Editing a nanobody against enolase-phosphatase E1

The target is enolase-phosphatase E1 from leotiomyceta: MSRDVKIAYLKSLQGYLWTQGYASGSLRCPLFPDVAPSMKKWHAAGITIIIYSSGSVAAQKLLFQYTNAEPTPDLRSLISDYFDTVNAGVKSDKESYEKIAKTRDVHIGKWLFLSDNVKEVQAAKGAGMKSFVVVREGNVPLSGDEREGNILVGSFEEVKLKGEV

The starting binder is a nanobody: QVQLVESGGRLVQTGGSLRLSCAASGDTLIVVAIGWFRQAPGKEREFVAAINWVWGNTYYADSVAGRFTISRDNAKNTVALQMNSLKPEDTAIYYCAALAGGEGGLKFVYWGQGTQVTVSS

The predicted pose of the binder on its target:
């Protein structure tokens, strides 16, 4: 099973990390506390993890090299591939998700796409992927129609693996 | 190499508004964030705001939160800083900087030449 993830953060955790990085002259990418443990769990379970962002593949790799994860900030070994607007396309277009699945040679129905952006979730579902809206504190509230039309998760811990209860 | 050019600094009255712009060029694929810093006469340079280039997250110093807004224009490869409710203590040279990979982490490696903002009483 392959998945794609869009990362968001908490301001209180972010403030600490910027202060530490600015004072020392280097910074770490602030991930929500559930992200790295979930990626490790999924990777250990044999799940292919793929990142898709409007930022370049080069920038995505840098961010995952220098995260706030402990004990090891570098999460790149957990990630199988990276897509951006160049090698896939715009995240609101369903054709972009079709291209990702074709490039990876994995049937579209075996994918789970996670994003806090409803337009991206709808594009992935339109392509035939399963897709959940990730709702984080600090994000713009969803409308009633957006909430009713989507499966919502508040953290990656809520994403259950096949056979989990 | 990444080149950054700031523009828009000028004299404004207390309570006024001003919009700064930062144009990025060169090897911009390695840029993960753009930030604004400022330095007032006789003071150390301080962080103002930043925007993550990959995911769009924004960050603000406490002294400017609620008054300043950082934004990105994807089509023009530019970053803007909208400054509202300006105070005399906002008077400074404002620098645009790019966060990229460095030894041991991400660092603000590339810097613009600065643009002067003066807020008069």
């Amino acid at each position: 099973m392959s998945r794609d993830v869009k990362i968001a953060y908490l301001k209180s955790l972010q403030g600490y990390l910027w202060t530490q990085g600015y004072a020392s002259g280097s910074l770490r990418c602030p991930l929500f506390p559930d992200v790295a443990p979930s990626m490790k769990k999924w990777h250990a379970a044999g799940i292919t993890i793929i990142i898709y962002s409007s930022g370049s593949v080069a920038a995505q790799k840098l961010l995952f090299q220098y995260t706030n994860a402990e004990p090891t900030p570098d999460l790149r070994s957990l990630i199988s591939d990276y897509f951006d607007t160049v090698n896939a396309g715009v995240k609101s277009d369903k054709e972009s998700y079709e291209k990702i699945a074709k490039t990876r040679d994995v049937h579209i129905g075996k994918w789970l796409f996670l994003s806090d952006n409803v337009k991206e979730v709808q594009a992935a579902k339109g392509a035939g992927m399963k897709s959940f809206v990730v709702v984080r504190e600090g994000n713009v509230p969803l409308s009633g129609d957006e909430r009713e039309g989507n499966i919502l998760v508040g953290s990656f811990e809520e994403v259950k693996l096949k056979g989990e209860v | 190499q990444v080149q950054l050019v700031e523009s828009g600094g000028r004299l404004v009255q207390t309570g006024g508004s001003l919009r700064l712009s930062c144009a990025a060029s060169g090897d911009t694929l390695i840029v993960v964030a753009i930030g604004w810093f400022r330095q007032a006469p006789g003071k150390e340079r301080e962080f103002v705001a930043a925007i993550n280039w990959v995911w769009g997250n924004t960050y603000y110093a406490d002294s400017v939160a609620g008054r300043f807004t950082i934004s990105r224009d994807n089509a023009k490869n530019t970053v803007a800083l909208q400054m509202n409710s300006l105070k005399p203590e906002d008077t400074a040279i404002y620098y645009c900087a790019a966060l990229a990979g460095g030894e041991g982490g991400l660092k603000f490696v590339y810097w613009g030449q600065g643009t002067q903002v003066t807020v008069s009483s």

All structures and binding effects here are model predictions, and experiments might show otherwise. Residues are numbered sequentially along each chain, not by an antibody scheme.

The site includes two helical stretches of the target, one bearing aromatic Trp18 and Tyr22, the other aliphatic Ala59, Leu62 and Leu63. Nearby target loops, Gly25 to Cys29 and the one around Gly55, offer hydrogen-bonding partners. The nanobody meets this surface with its binding loops, CDR1, CDR2 and CDR3, and part of its framework. Each round edits the incumbent, the best binder so far.

Round 1 makes Tyr59Met in CDR2 and Leu106Asp in CDR3. Tyr59 rests on target Gln14 and Trp18, while Leu106 lies against target Leu27 and Tyr66 and shares a backbone hydrogen bond with Leu27. Predicted affinity falls sharply relative to the incumbent. The variant has no reliable pose, but a charged aspartate is plausibly costly among nonpolar neighbours.

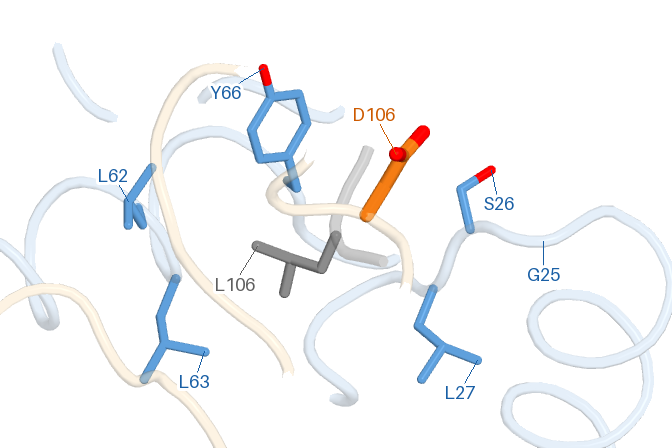
Leu106Asp, laid onto the earlier design's pose near target Leu27 and Tyr66, with the old side chain gray, the new one orange and target residues blue. Only one of the repeated predictions is pictured each time, with dashes for its possible hydrogen bonds; the discussion ignores those that don't recur across predictions.

Round 2 tries Tyr59Phe and Leu106Gln, changing the same contacts with target Gln14, Trp18, Leu27 and Tyr66. In this model, the pair appears to leave the binder far worse at binding. Again it cannot be placed with confidence. Since phenylalanine keeps the aromatic ring, suspicion falls on the polar glutamine, though neither edit is tested alone.

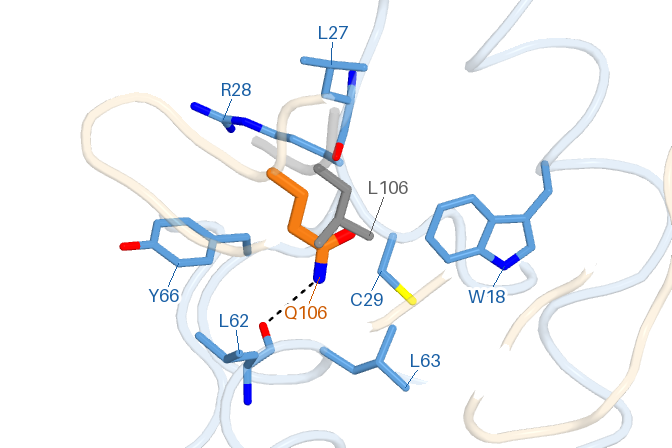
Leu106Gln beside target Leu27, Leu62 and Tyr66.

Round 3 combines Asn57Tyr in CDR2 with Lys107Arg and Phe108Gln in CDR3. Asn57 has no lasting partner, Lys107 touches target Gly25 and Ser26, and Phe108 meets target Trp18 and Leu27. The edits make predicted binding much weaker. No dependable pose emerges, so the loss of Phe108's hydrophobic ring is only a candidate explanation.

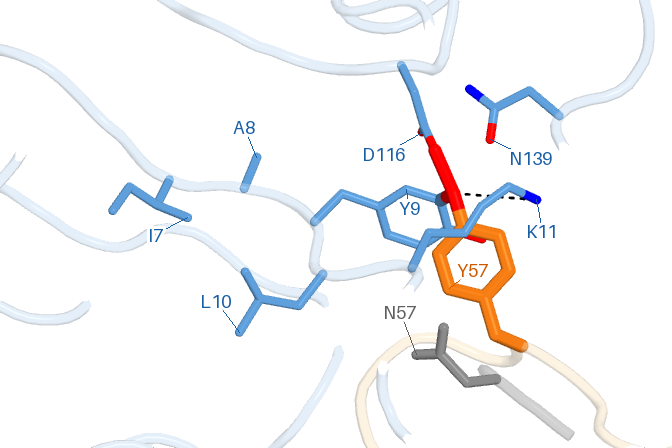
Asn57Tyr with target Tyr9, Leu10 and Lys11.

Round 4 brings Trp53Leu in CDR2 together with Gly105Asn and Lys107Arg in CDR3. Trp53 grazes target Gly55, Gly105 brushes target Ser26, Leu27 and Tyr66, and Lys107 lies on target Gly25 and Ser26. The variant is predicted to bind more strongly, and it becomes the incumbent with all three edits.

Asn105 hydrogen-bonds to target Ser26 and Arg28, Arg107 stays against Ser26, and Leu53 remains peripheral. Elsewhere, binder Leu29 gains a backbone hydrogen bond with target Ala59, and binder Ala33 and Phe47 reach target Tyr22 and Ala23, respectively. Binder Tyr59 leaves target Gln14, and binder Phe108 leaves target Leu27. An amide offers the target loop hydrogen bonds that glycine cannot, which may explain the gain, but the credit belongs to the set.

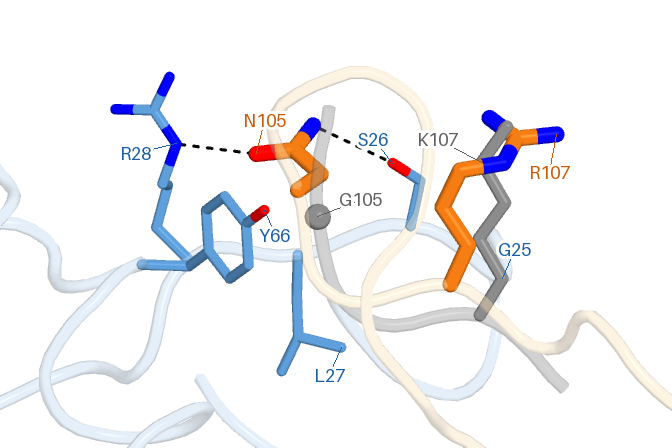
Gly105Asn and Lys107Arg along target Gly25, Ser26, Leu27 and Arg28.

Round 5 makes Trp55Phe and Tyr59Phe in CDR2. In the new incumbent, Trp55 spans target Leu10 to Ser12, Trp18, Cys29 and Leu63, while Tyr59 covers target Gly15, Trp18 and Tyr22. Computed affinity decreases relative to the incumbent. Phe55 keeps only target Leu63, Phe59 shifts to target Gln14, and binder Ala33 loses target Tyr22. A single ring probably cannot fill the space that tryptophan occupies, and the missing tyrosine hydroxyl may also contribute.

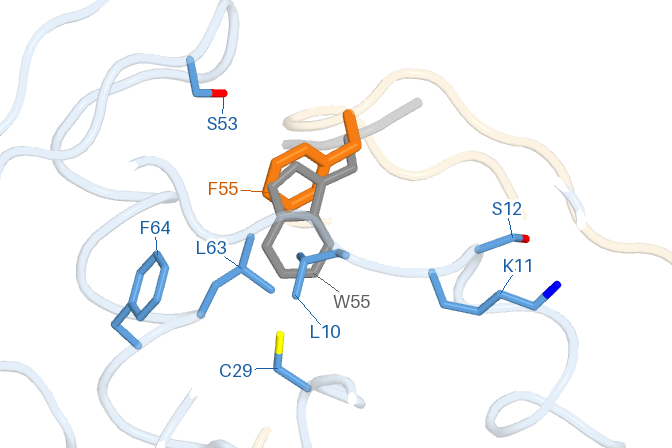
Trp55Phe among target Leu10, Cys29, Leu63 and Phe64.

Round 6 introduces Leu29Asp in CDR1 with Leu99Ile and Arg107Tyr in CDR3. Leu29 leans on target Ser56 and bonds through its backbone to Ser56 and Ala59. Leu99 touches target Leu27, and Arg107 touches target Ser26. In this model, the binder appears far worse at binding. Without a trustworthy pose, the effects of new charge, altered branching and an added ring cannot be separated.

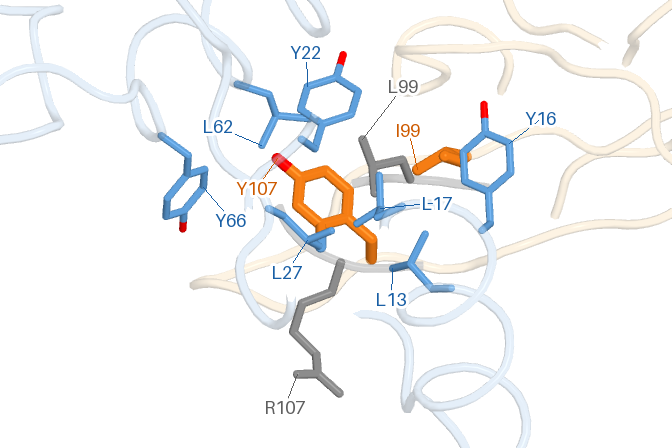
Arg107Tyr and Leu99Ile with target Tyr22, Leu27 and Tyr66.

Round 7 tests Ala50Gly and Leu53Gly in CDR2, along with Leu99Tyr. Ala50 sits against target Tyr22, Leu53 skims target Ser54 and Gly55, and Leu99 meets target Leu27. These edits make modelled binding much weaker. The complex is too uncertain to read, but the glycines may loosen CDR2, and tyrosine may be too large for its place.

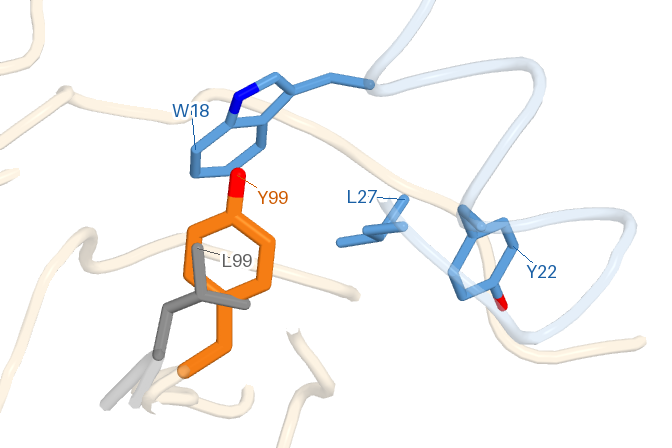
Leu99Tyr near target Trp18, Tyr22 and Leu27.

Round 8 pairs Asn52Tyr with Trp55Asn in CDR2. Asn52 has only faint contact with target Trp18, Tyr22 and Leu63, whereas Trp55 lies across the broad target patch that includes Leu10, Trp18, Cys29 and Leu63. The variant is expected to bind far less strongly. Asn55 retains only target Leu10, and Tyr52 hardly reaches target Leu63. Binder Val54 gains backbone hydrogen bonds, but binder Ala33, Phe47 and Tyr59 lose packing. A ring added nearby apparently cannot stand in for the tryptophan.

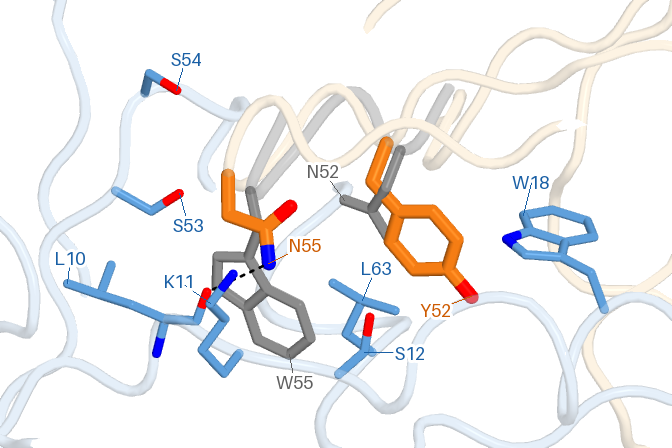
Trp55Asn and Asn52Tyr with target Leu10, Trp18 and Leu63.

Round 9 makes Val54Leu in CDR2 and Leu99Ile in CDR3. Val54 nestles against target Gly55, Ala59 and Leu63, its backbone bonded to target Ser53, and Leu99 touches target Leu27. Predicted affinity drops far below the incumbent's. Both new residues keep those partners, with Leu54 adding target Gln60 and Ile99 adding target Trp18 and Tyr22. However, binder Ala33, Phe47 and Trp55 lose target Tyr22, Ala23 and Ser12, respectively. The reshaped side chains may gain local contact by displacing the rest of the binder.

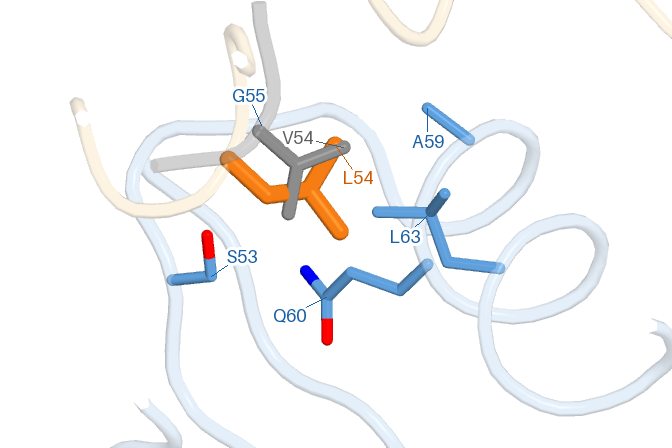
Val54Leu beside target Gly55, Ala59, Gln60 and Leu63.

Round 10 turns to CDR1 with Val31Ile and Val32Ile. Val31 just reaches target Ala59, while Val32 fits against target Ala59, Leu62 and Leu63. In this model, the edits appear to leave the binder worse at binding. The isoleucines keep the same partners, and binder Leu106 loses target Leu62. Crowding along this helix is possible, though the contacts explain little.

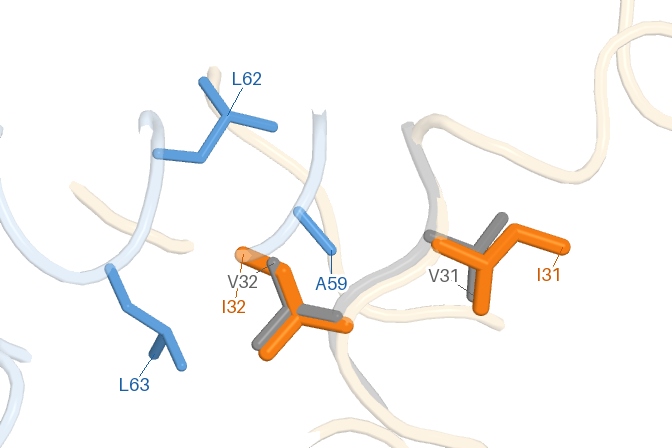
Val32Ile and Val31Ile facing target Ala59, Leu62 and Leu63.

Round 11 combines Val32Leu with Trp55Glu. Val32 sits on target Ala59, Leu62 and Leu63, and Trp55 covers the adjoining target patch around Trp18 and Cys29. The pair makes computed binding weaker. Leu32 holds only target Leu63, and Glu55 touches only target Leu13. Binder Val54 trades target Gly55 for Gln60, and binder Leu106 again loses target Leu62. Leucine probably fits the helix less neatly than valine, while glutamate lacks tryptophan's wide nonpolar face.

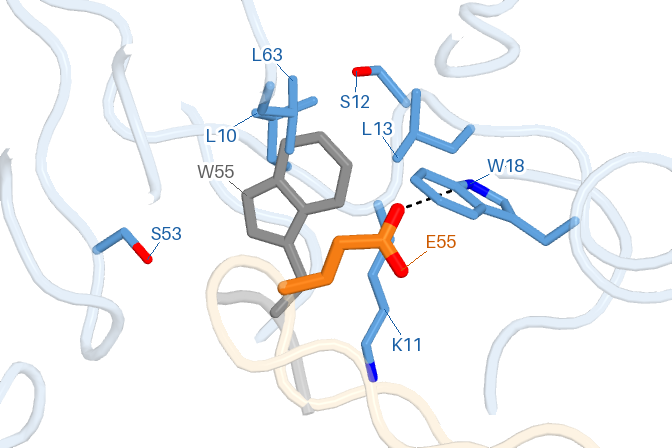
Trp55Glu with target Leu10, Leu13, Trp18 and Leu63.

Round 12 tries Ile30Val in CDR1 and Phe108Leu in CDR3. Ile30 lightly brushes target Ala58 and Leu62. Phe108 now lies against target Tyr22 and Gly25, sharing a backbone hydrogen bond with the latter. The variant is predicted to bind much less strongly. Its placement is unresolved, but since Ile30 is peripheral, the missing ring against target Tyr22 seems the likelier cause.

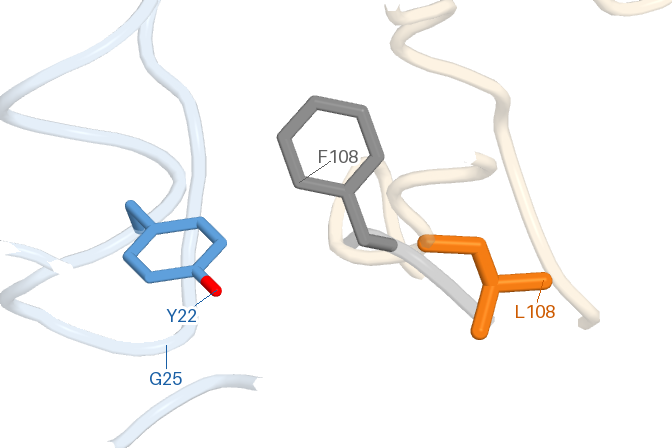
Phe108Leu next to target Tyr22 and Gly25.

Round 13 makes Leu29Ser and Tyr59Val. Leu29 rests on target Ser56 and bonds through its backbone to Ser56 and Ala59, while Tyr59 covers target Gly15, Trp18 and Tyr22. Predicted affinity increases relative to the incumbent, and both edits are carried forward.

Ser29 gives up the packing but keeps the backbone hydrogen bonds, which suggests that leucine's side chain is dispensable. Val59 settles on target Trp18, Thr19 and Tyr22, where a compact branched group may suit the helix surface. Binder Asn105 gains contact with target Leu27, while binder Trp55 lets go of target Leu10 and Ser12. Either edit, or both, could account for the improvement.

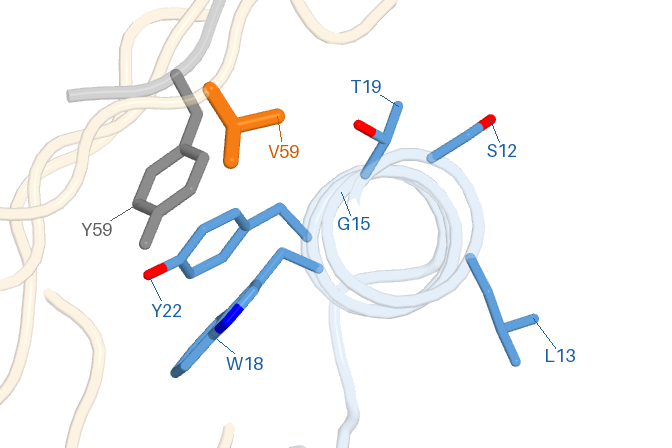
Tyr59Val beside target Gly15, Trp18, Thr19 and Tyr22.

Round 14 swaps two leucines for their isomer, with Leu53Ile and Leu106Ile. Leu53 skims target Ser54 and Gly55. Leu106 sits among target Leu27, Leu62 and Tyr66, its backbone bonded to Leu27. In this model, the binder appears much worse at binding. Ile53 remains marginal, and Ile106 loses target Leu62 while keeping its other contacts. Branching closer to the backbone may shorten its reach, although so small a change does not fully explain so large a drop.

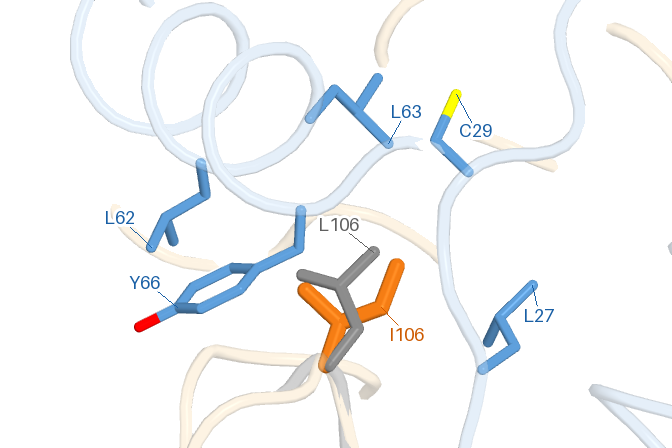
Leu106Ile among target Leu27, Leu62 and Tyr66.

Round 15 joins Val54Leu to Gly104Trp in CDR3. Val54 still bonds to target Ser53 and touches target Gly55, Ala59 and Leu63, and Gly104 grazes target Tyr66. The edits make predicted binding far weaker. Leu54 adds target Gln60 and moves its backbone bond to target Ser54, while Trp104 finds only glancing contact. Binder Trp55 exchanges target Phe64 for Tyr9, and binder Gly102 gains a backbone bond to target Tyr66. As in round 9, leucine may be unseating CDR2, though replacing a flexible glycine could also strain CDR3.

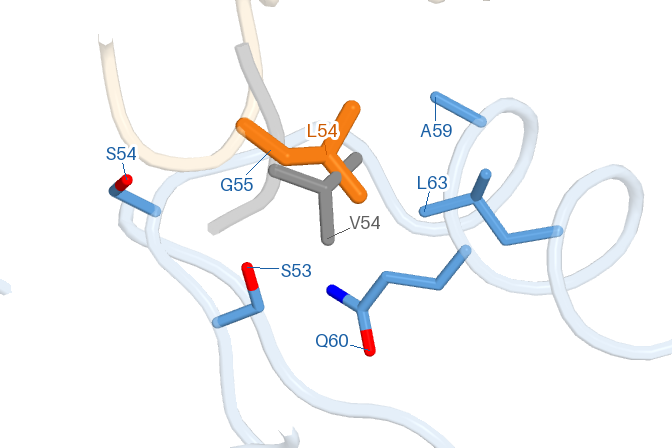
Val54Leu with target Ser53, Ser54, Gln60 and Leu63.

Round 16 tests Gly104Ile and Phe108Tyr. Gly104 lies at the edge of target Tyr66, and Phe108 rests on target Tyr22 and Gly25, with its backbone bonded to Gly25. The variant is expected to bind far less strongly. Ile104 makes little contact. Tyr108 keeps the packing but bonds to the backbone of target Tyr22 instead of Gly25. Binder Asn52 and Gly102 gain hydrogen bonds, yet binder Leu99 moves from target Leu27 to Tyr22, and binder Arg107 leaves target Ser26. The new bonds apparently do not repay a looser hold on that target loop.

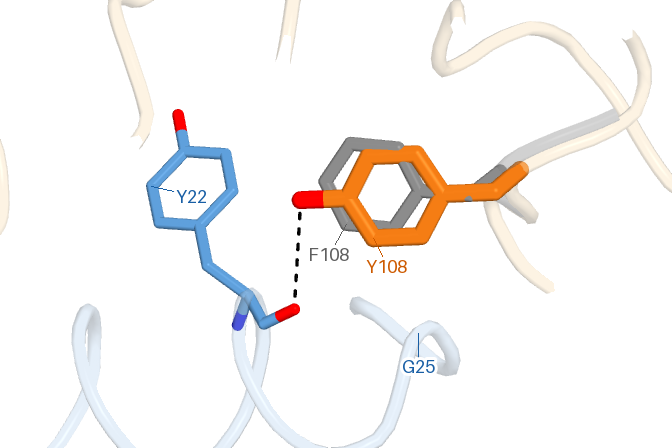
Phe108Tyr beside target Tyr22 and Gly25.

The best design overall comes from round 13 and is predicted to bind far better than the start. It carries Leu29Ser, Trp53Leu, Tyr59Val, Gly105Asn and Lys107Arg.

Its sequence is: QVQLVESGGRLVQTGGSLRLSCAASGDTSIVVAIGWFRQAPGKEREFVAAINLVWGNTVYADSVAGRFTISRDNAKNTVALQMNSLKPEDTAIYYCAALAGGEGNLRFVYWGQGTQVTVSS

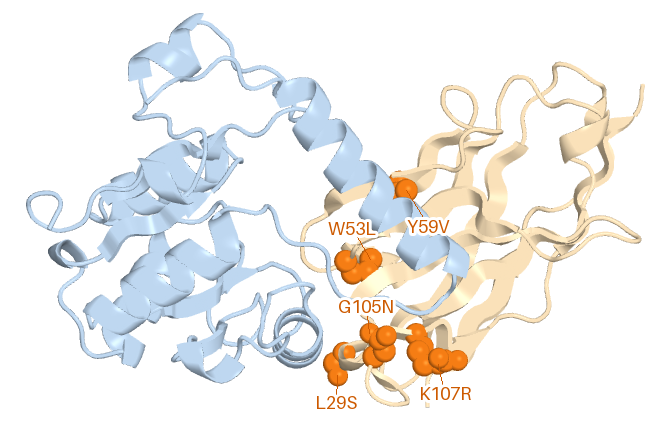
The whole final complex, with the target pale blue, the binder pale orange and side chains that differ from the start as orange spheres.

The final interface is modelled with moderate confidence, and every edit comes in company, so preferences at single positions are inferences. Against the target helix bearing Ala59 and Leu63, the predictions favor compact valines at binder positions 32 and 54, with tryptophan at 55 reaching across to target Trp18 and Cys29. Around target Tyr22, they favor binder Ala33, Ala50 and Val59 alongside the rings of Phe47 and Phe108. Along the target loop containing Ser26 and Leu27, they favor binder leucines at 99 and 106, a hydrogen-bonding asparagine at 105 and arginine at 107. Backbone hydrogen bonds from binder positions 29, 54, 106 and 108 tie these patches together, and serine suffices at 29.

The predictions disfavor polar replacements at binder positions 55, 106 and 108, larger side chains at 32 and 54, and bulk in place of Gly104. Even close substitutes for binder Leu99, Leu106 and Phe108 appear only in poorer variants. Above all, the predictions favor side chains that fit without disturbing their neighbours over those that simply touch more of the target.